Researcher: The target is a Panacea domain-containing protein from Sneathia.

Target sequence: MEYDVLKIAKWLIKYNNFKNETEGEDLITNLKLQKLLYYAQSMSLGFNNKKIFSDRFEPWQHGPVLRKVYDEYKCYGSNGIEYTGENIKLDDETEEILKTTYEYFGKHSAWGLRNLTHSEKPWINAYRLSNLPENIAKEIYIDENEMKEQFIDKYI

Starting minibinder: MSYKEDYSKMSKKEKIELLIELLDAVINMLKAHAGVKSDDDNFEQYASFTISDLIELIEQIIDVAKN

Modelled complex:
Amino acid sequence: MEYDVLKIAKWLIKYNNFKNETEGEDLITNLKLQKLLYYAQSMSLGFNNKKIFSDRFEPWQHGPVLRKVYDEYKCYGSNGIEYTGENIKLDDETEEILKTTYEYFGKHSAWGLRNLTHSEKPWINAYRLSNLPENIAKEIYIDENEMKEQFIDKYI
Amino acid sequence: MSYKEDYSKMSKKEKIELLIELLDAVINMLKAHAGVKSDDDNFEQYASFTISDLIELIEQIIDVAKN
């Protein structure tokens, strides 16, 4: 089942906010949220051959970004994001992917995750394509098959 | 997983190119947080990095330079 990506983003924020309140973890920022969404989708592709959301990642200079999510939270700048809305219900498989992604990748800083994506083929290949002169005005997205293959090769 | 790379495997030219890229990021992060405008099309994203991210970036620069 594919979700509205903003629902997934809010779930991750709420999970982080719980960790902030109970364990003193830093509040999640827009940039870190982007990287966690990237690895969550990659993990779902790798383990379950399923997408969590239909939105495609763009290869920005500092790593993969979902423009819709970036625009939603850019008003926070570098400040932590808080979610005080209702509980967010997801199916068990999706929740497990998001929790696992958060626990494994969320221990890194945004800069650290940015560096991790820079060492991996999906971002590298898409970023190179986006910088070709003939592609400057084009929407280039990170290849989802490469995301799946990279995740399997490196993390499974 | 750690983002730490083994910089000793890079050539001198590769290390210098990396250092230039990292220093550029420092300058743009400082400009974004100080409210100084930039012509960089990606400049808005630099405001999303924290001071803690900037510290980590500076530590990376030192690590690259030492190895």

Every structure and outcome here is computed, and nothing is measured.

The first trial makes N42P and Y46T in binder helix 2. Both old residues hydrogen-bond to target Q61, and Y46 also bonds to and rests against target H62. What happens?

Modeller: The ranking is about level, so the starting sequence remains the working design. P42 has no lasting contact and T46 only grazes target H62. Binder Q45 gains a hydrogen bond to the H62 backbone, which may offset the losses.

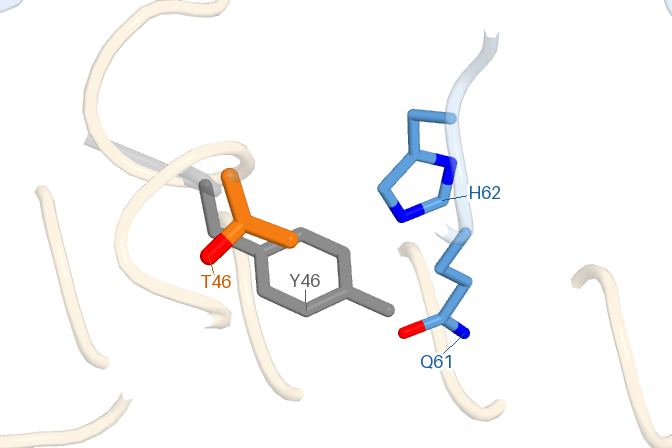
Y46T beside target Q61 and H62, with the old side chain gray, the new one orange and target residues blue. In every panel, a dashed line is a polar contact in that particular model; a bond that most other predictions lack is treated as absent in the text.

Researcher: What about M1R, F49Y and L57H? In the binder's loops, M1 touches target Y104, L116 and Y155, and F49 touches target L31, H62 and W111. L57, in helix 3, also meets W111.

Modeller: The variant ranks far lower and cannot be placed reliably on the target. All three mutations add polarity at hydrophobic contacts, a plausible cause, though their effects cannot be separated.

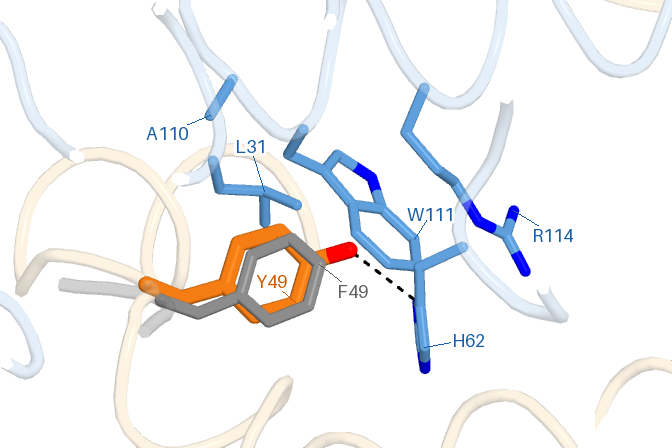
F49Y among target L31, H62, A110, W111 and R114.

Researcher: Y46S and F49H change the two binder rings lying against target H62. How do they fare?

Modeller: The calculation strongly disfavors them and finds no dependable binding arrangement. Serine removes a ring and histidine is more polar than phenylalanine, so the pair probably covers this patch poorly.

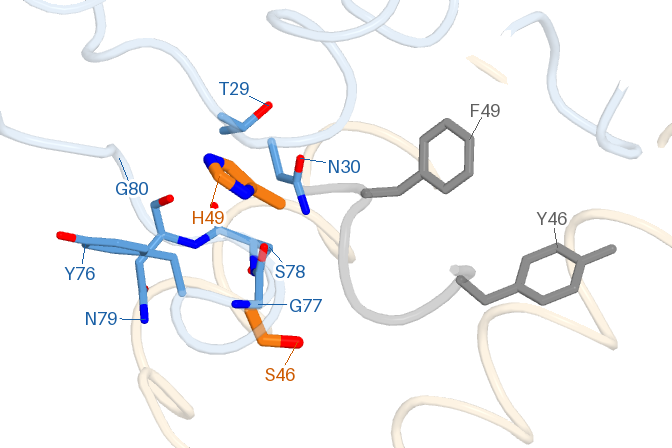
F49H and Y46S overlaid on the earlier design's pose, near target T29, N30 and Y76 through G80.

Researcher: Next come H33F and L57A. H33, in helix 1, just brushes target S78, while L57 leans on target W111.

Modeller: This is a much poorer predicted binder, with an uncertain position on the target. Alanine may be too short to support W111, but the new phenylalanine could also be responsible.

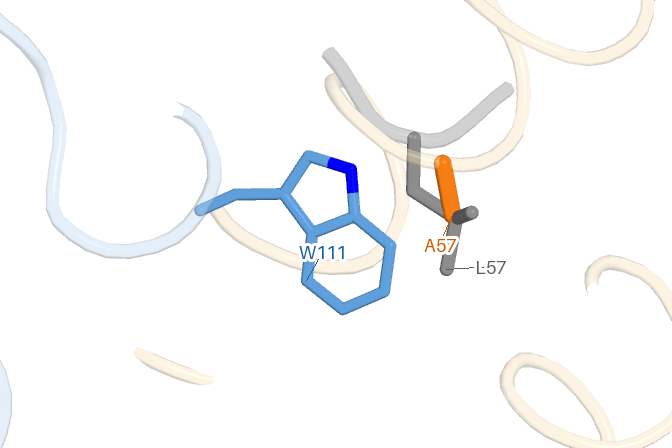
L57A overlaid on the earlier design's pose, beside target W111.

Researcher: And L57I with Q60Y? Both old residues face target W111 from helix 3, L57 packing against it and Q60 hydrogen-bonding to it and to target N115.

Modeller: The modelled interface deteriorates sharply. I57 still meets W111, but Y60 has no stable partner, and binder M29 loses its W111 contact. Losing the glutamine amide's hydrogen bonds is a likely cost, although this trial does not isolate it.

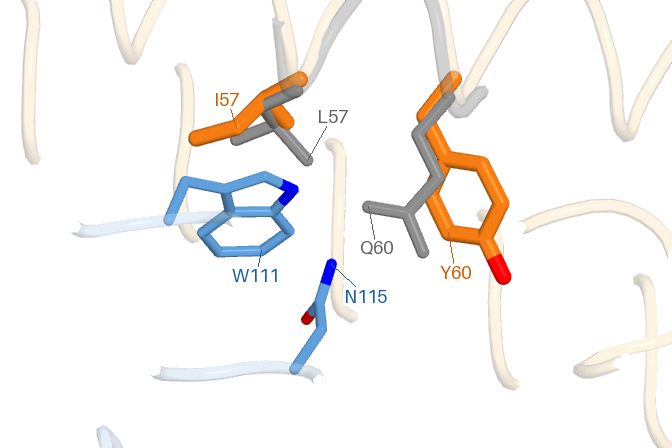
L57I and Q60Y with target W111 and N115.

Researcher: D40S changes a loop residue with no regular target contact, and F49Q replaces the ring against target L31, H62 and W111. What follows?

Modeller: The design is far inferior by the score, and its placement is unreliable. A flexible polar amide is probably a poor substitute for a phenyl ring among those side chains.

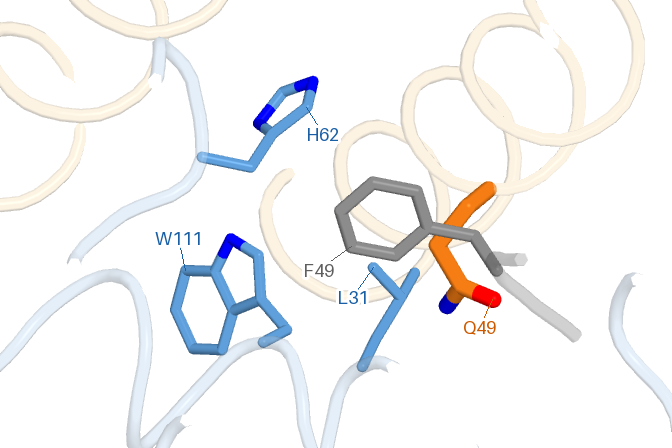
F49Q with target L31, H62 and W111.

Researcher: How about E5P and L57V? E5, in the N-terminal loop, skims target S119, and L57 rests on target W111.

Modeller: The pair ranks higher and becomes the working design. V57 keeps the W111 contact, while P5 has no consistent partner. Binder Y46 loses its bond to target Q61, and binder D53 its bond and packing with W111, so the contacts do not explain the gain.

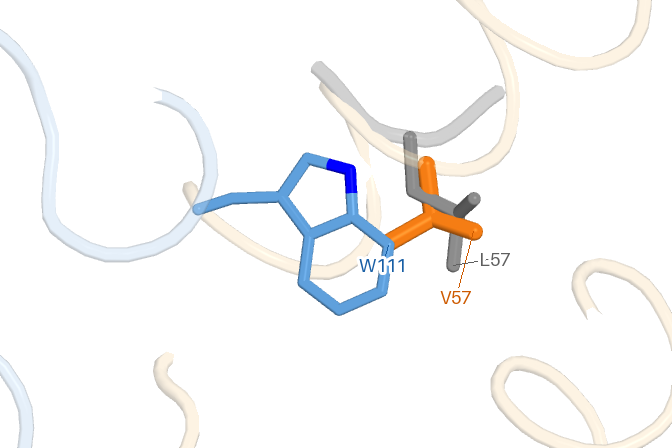
L57V beside target W111.

Researcher: On that background come A25N, N42T and Y46H. A25, in helix 1, lightly touches target H62 and W111. N42 bonds to target Q61, and Y46 bonds to and lies against H62.

Modeller: They are disfavored by the calculation. N25 reaches W111, H46 preserves the H62 contacts, and the binder backbone gains bonds to target Y70, but T42 scarcely reaches Q61. That lost bond, or a polar amide against W111, may outweigh the gains.

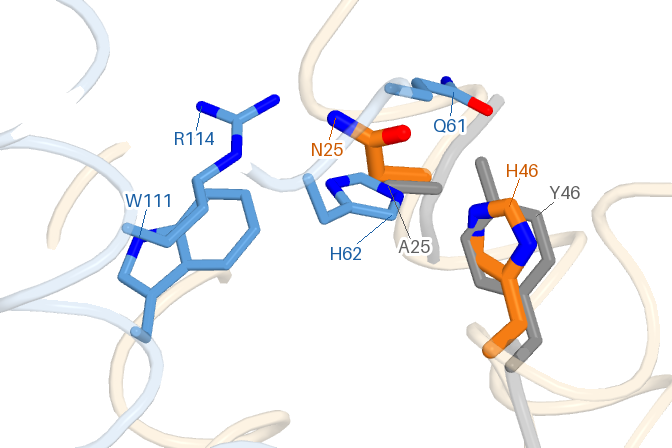
Y46H and A25N with target Q61, H62, W111 and R114.

Researcher: What do Y3W and Q45M do? Loop residue Y3 lies against target N115, L116 and S119, and Q45, in helix 2, against target W60.

Modeller: The ranking hardly moves, and neither is kept. W3 covers target W111, G112, N115 and L116, while M45 meets target L31, W60 and H62. The added packing may be cancelled by lost hydrogen bonds, from binder N42 to target Q61 and binder Q60 to target N115.

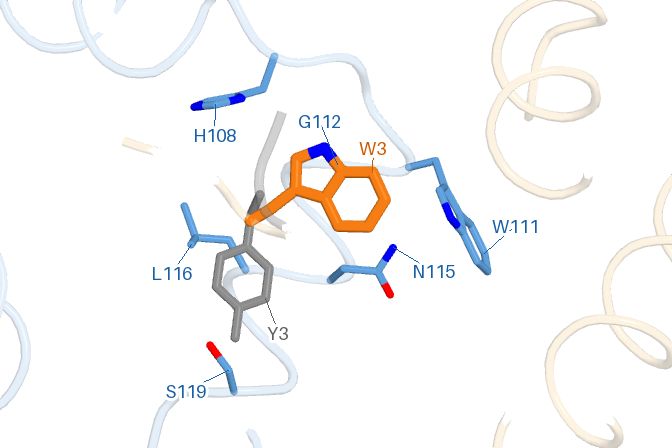
Y3W among target H108, W111, G112, N115, L116 and S119.

Researcher: Now Y46H is paired with Q60R. Y46 engages target H62, and Q60 hydrogen-bonds to target W111 and N115.

Modeller: This ranks much lower. H46 retains the bond and packing with H62, whereas R60 only brushes N115, and binder Y3 loses contact with that residue. As with tyrosine at position 60, the likely problem is that arginine does not reproduce glutamine's bonding geometry.

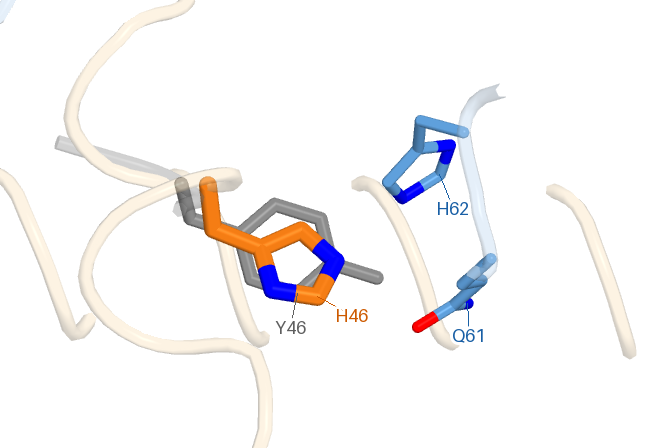
Y46H beside target Q61 and H62.

Researcher: What of D40H and D53Y? Both aspartates make only glancing contact, D40 with target Q61 and D53, in helix 3, with target A110 and W111.

Modeller: Predicted binding is far poorer, with no trustworthy placement. A bulky tyrosine might crowd the surface around W111, but there are no reliable contacts to confirm that.

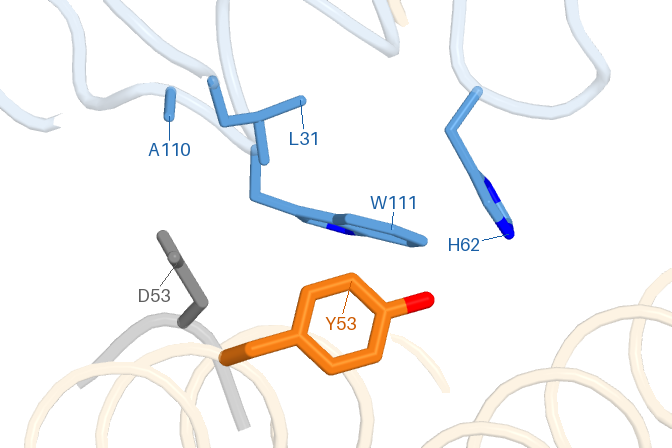
D53Y overlaid on the earlier design's pose, with target L31, H62, A110 and W111.

Researcher: Then A25V and N42Q, where A25 sits just within reach of target H62 and W111, and N42 bonds to target Q61?

Modeller: The modelled interface improves, and both join the working design. V25 packs against H62 and W111. Q42 meets target W60 and bonds to the Q61 backbone. Binder D41 also gains packing on W60, a salt bridge with target R67 and a backbone bond to target Y70. Valine plausibly fills a gap without the polarity of asparagine, while glutamine offers a longer reach.

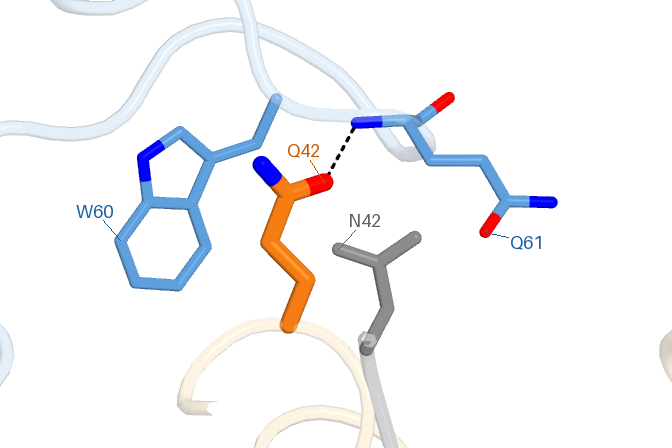
N42Q with target W60 and Q61.

Researcher: Next are Y3F, D41Y and E56V. Y3 touches target N115, L116 and S119, and its backbone bonds to target H108. D41, in helix 2, has the contacts just described. E56, in helix 3, bonds to target S109 and rests on target W111.

Modeller: The combination is heavily disfavored. F3 packs around target H108 and L116, Y41 keeps only W60, and V56 only W111. The salt bridge is gone, as are the bonds to S109, including those from binder S2. Packing apparently cannot replace these polar links.

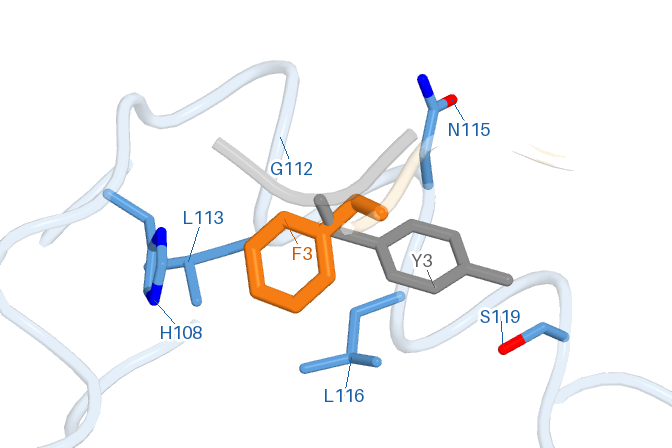
Y3F among target H108, G112, L113, N115, L116 and S119.

Researcher: How do A34S and Q45L compare? A34, in helix 1, has no persistent target contact. Q45 lies against target L31, W60 and Y70, with a backbone bond to Y70.

Modeller: They are inferior by the score. S34 remains unengaged, and L45 keeps the packing but not the bond. Binder S2 and Y3 also lose their bonds to target S109 and H108, suggesting a shift in how the binder sits.

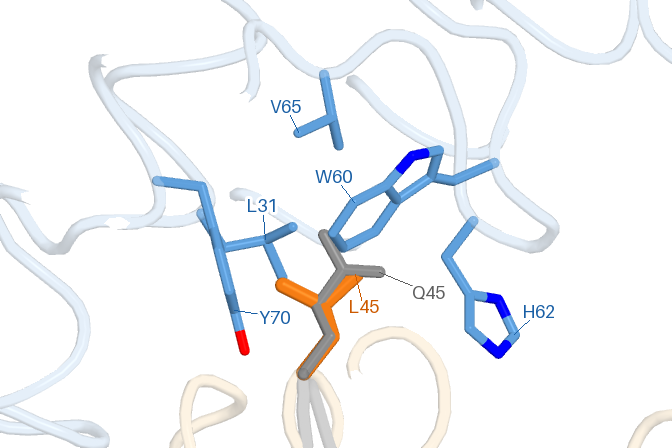
Q45L among target L31, W60, H62, V65 and Y70.

Researcher: Suppose Q45L comes instead with L23T, at another helix 1 position that does not engage the target?

Modeller: That also ranks lower. T23 finds no partner, L45 packs as before, and the same bonds disappear. The repeated pattern points toward the shared leucine.

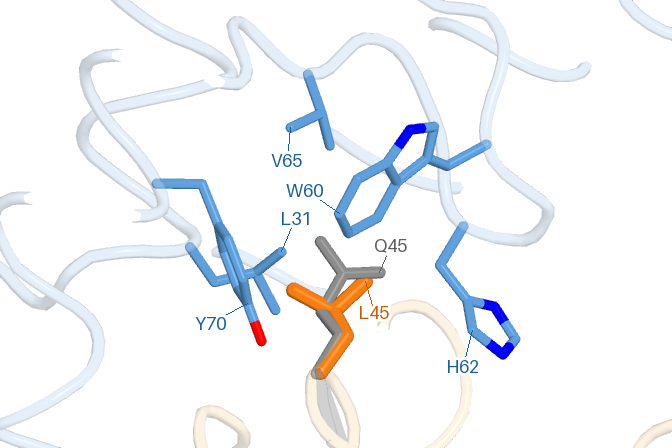
Q45L with target L31, W60, H62, V65 and Y70.

Researcher: And Q45L with K13E and A47K? K13, in helix 1, has no stable target contact, while A47, in helix 2, bonds backbone to backbone with target S78.

Modeller: The modelled interface deteriorates. E13 stays unengaged and K47 preserves the S78 bond. L45 again lacks the bond to target Y70, the N-terminal loop loses bonds, and binder V25 leaves target H62. Q45L remains the common suspect, though it is never tested alone.

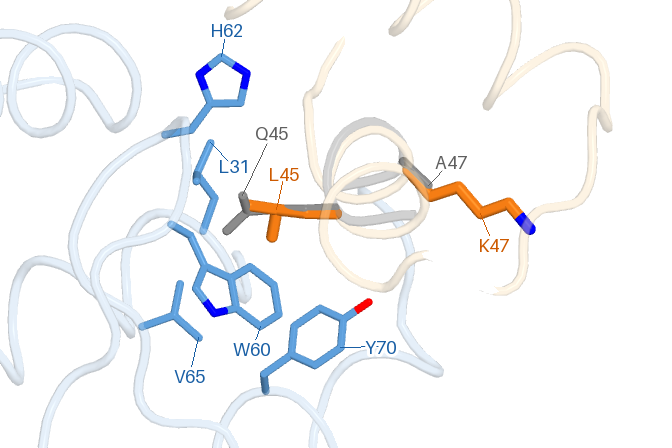
Q45L and A47K with target L31, W60, H62, V65 and Y70.

Researcher: Consider D41S, Q45R and A47P. D41 and Q45 both contact target W60 and Y70, D41 pairs with target R67, and A47 bonds to target S78.

Modeller: This is a far poorer predicted binder. P47 keeps the S78 bond and touches target G77, but S41 and R45 disengage, and binder Y46 loses its bond to target H62. Removing a negative charge and adding a positive one near R67 may loosen helix 2, and proline could strain it.

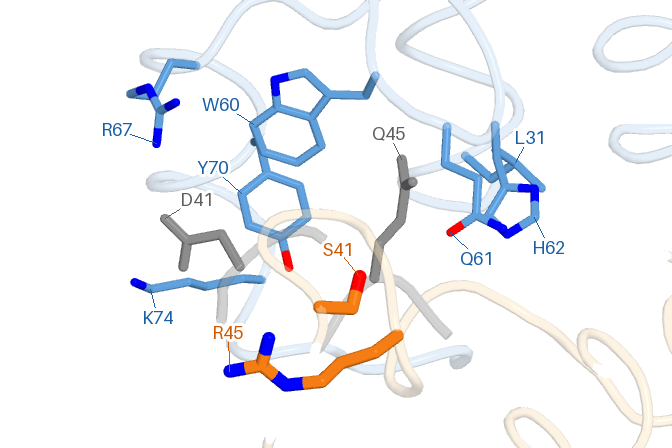
Q45R and D41S with target L31, W60, Q61, H62, R67, Y70 and K74.

Researcher: What about Y46Q and F49V? Y46 now bonds to target Q61 and H62 and rests on H62, while F49 still meets target L31, H62 and W111.

Modeller: The ranking falls steeply, and no convincing binding arrangement emerges. Valine probably cannot span the surface that phenylalanine covers, and losing the tyrosine ring may add to the cost.

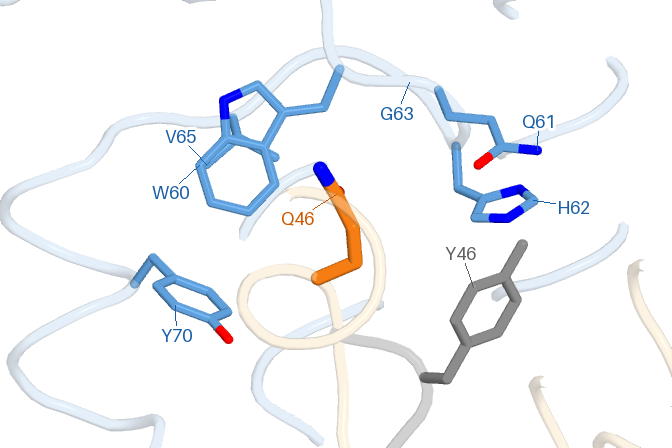
Y46Q overlaid on the earlier design's pose, with target W60, Q61, H62, G63, V65 and Y70.

Researcher: How do L19I, E44N and A47K fare? L19, in helix 1, has no regular target contact. In helix 2, E44 grazes target Y70 and A47 bonds to target S78.

Modeller: The calculation favors them, and all are kept. The new residues have the same contacts as the old. Binder D41 is no longer close to target D71, which may ease repulsion between like charges, but binder M1 and M29 lose contacts, so the cause is unclear.

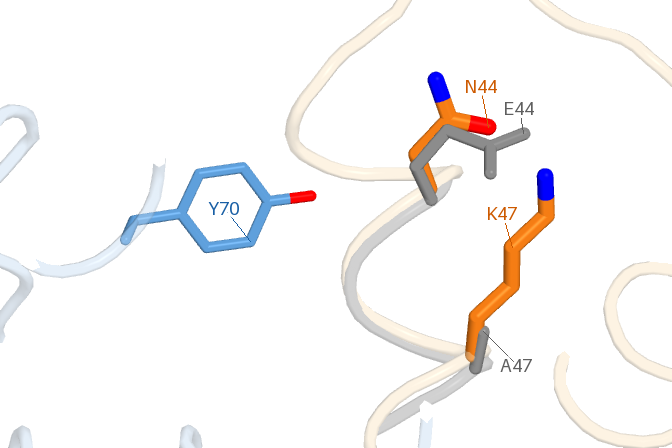
A47K and E44N with target Y70.

Researcher: Which design is best overall?

Modeller: The one carrying E5P, L19I, A25V, N42Q, E44N, A47K and L57V. It ranks far higher than the start, and its interface is predicted with confidence.

Final sequence: MSYKPDYSKMSKKEKIELIIELLDVVINMLKAHAGVKSDDDQFNQYKSFTISDLIEVIEQIIDVAKN

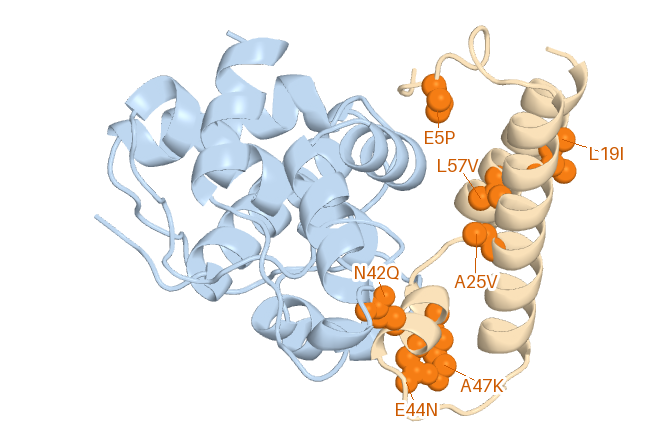
The whole final complex, with the target pale blue, the binder pale orange and side chains that differ from the start as orange spheres.

Researcher: What does this target want from a binder?

Modeller: The predictions favor a hydrophobic center, with binder F49 against target L31, H62 and W111, and the aliphatic L22, V25 and V57 around W111. Polar links surround it. Binder Q60 bonds to target W111 and N115, binder S2 and E56 to target S109, and the backbone of binder Y3 to target H108.

Along helix 2, they favor an acidic residue at 41 facing target R67, glutamines at 42 and 45 against target W60, and Y46 bonding to target Q61 and H62, although one variant with threonine at 46 holds level. Position 47 bonds to target S78 through its backbone and accepts alanine or lysine.

The predictions argue against replacing F49 or Q60, removing the charge at 41, or placing leucine or arginine at 45, alanine or histidine at 57, or tyrosine at 53. Every trial combines mutations, so each of these preferences is an inference.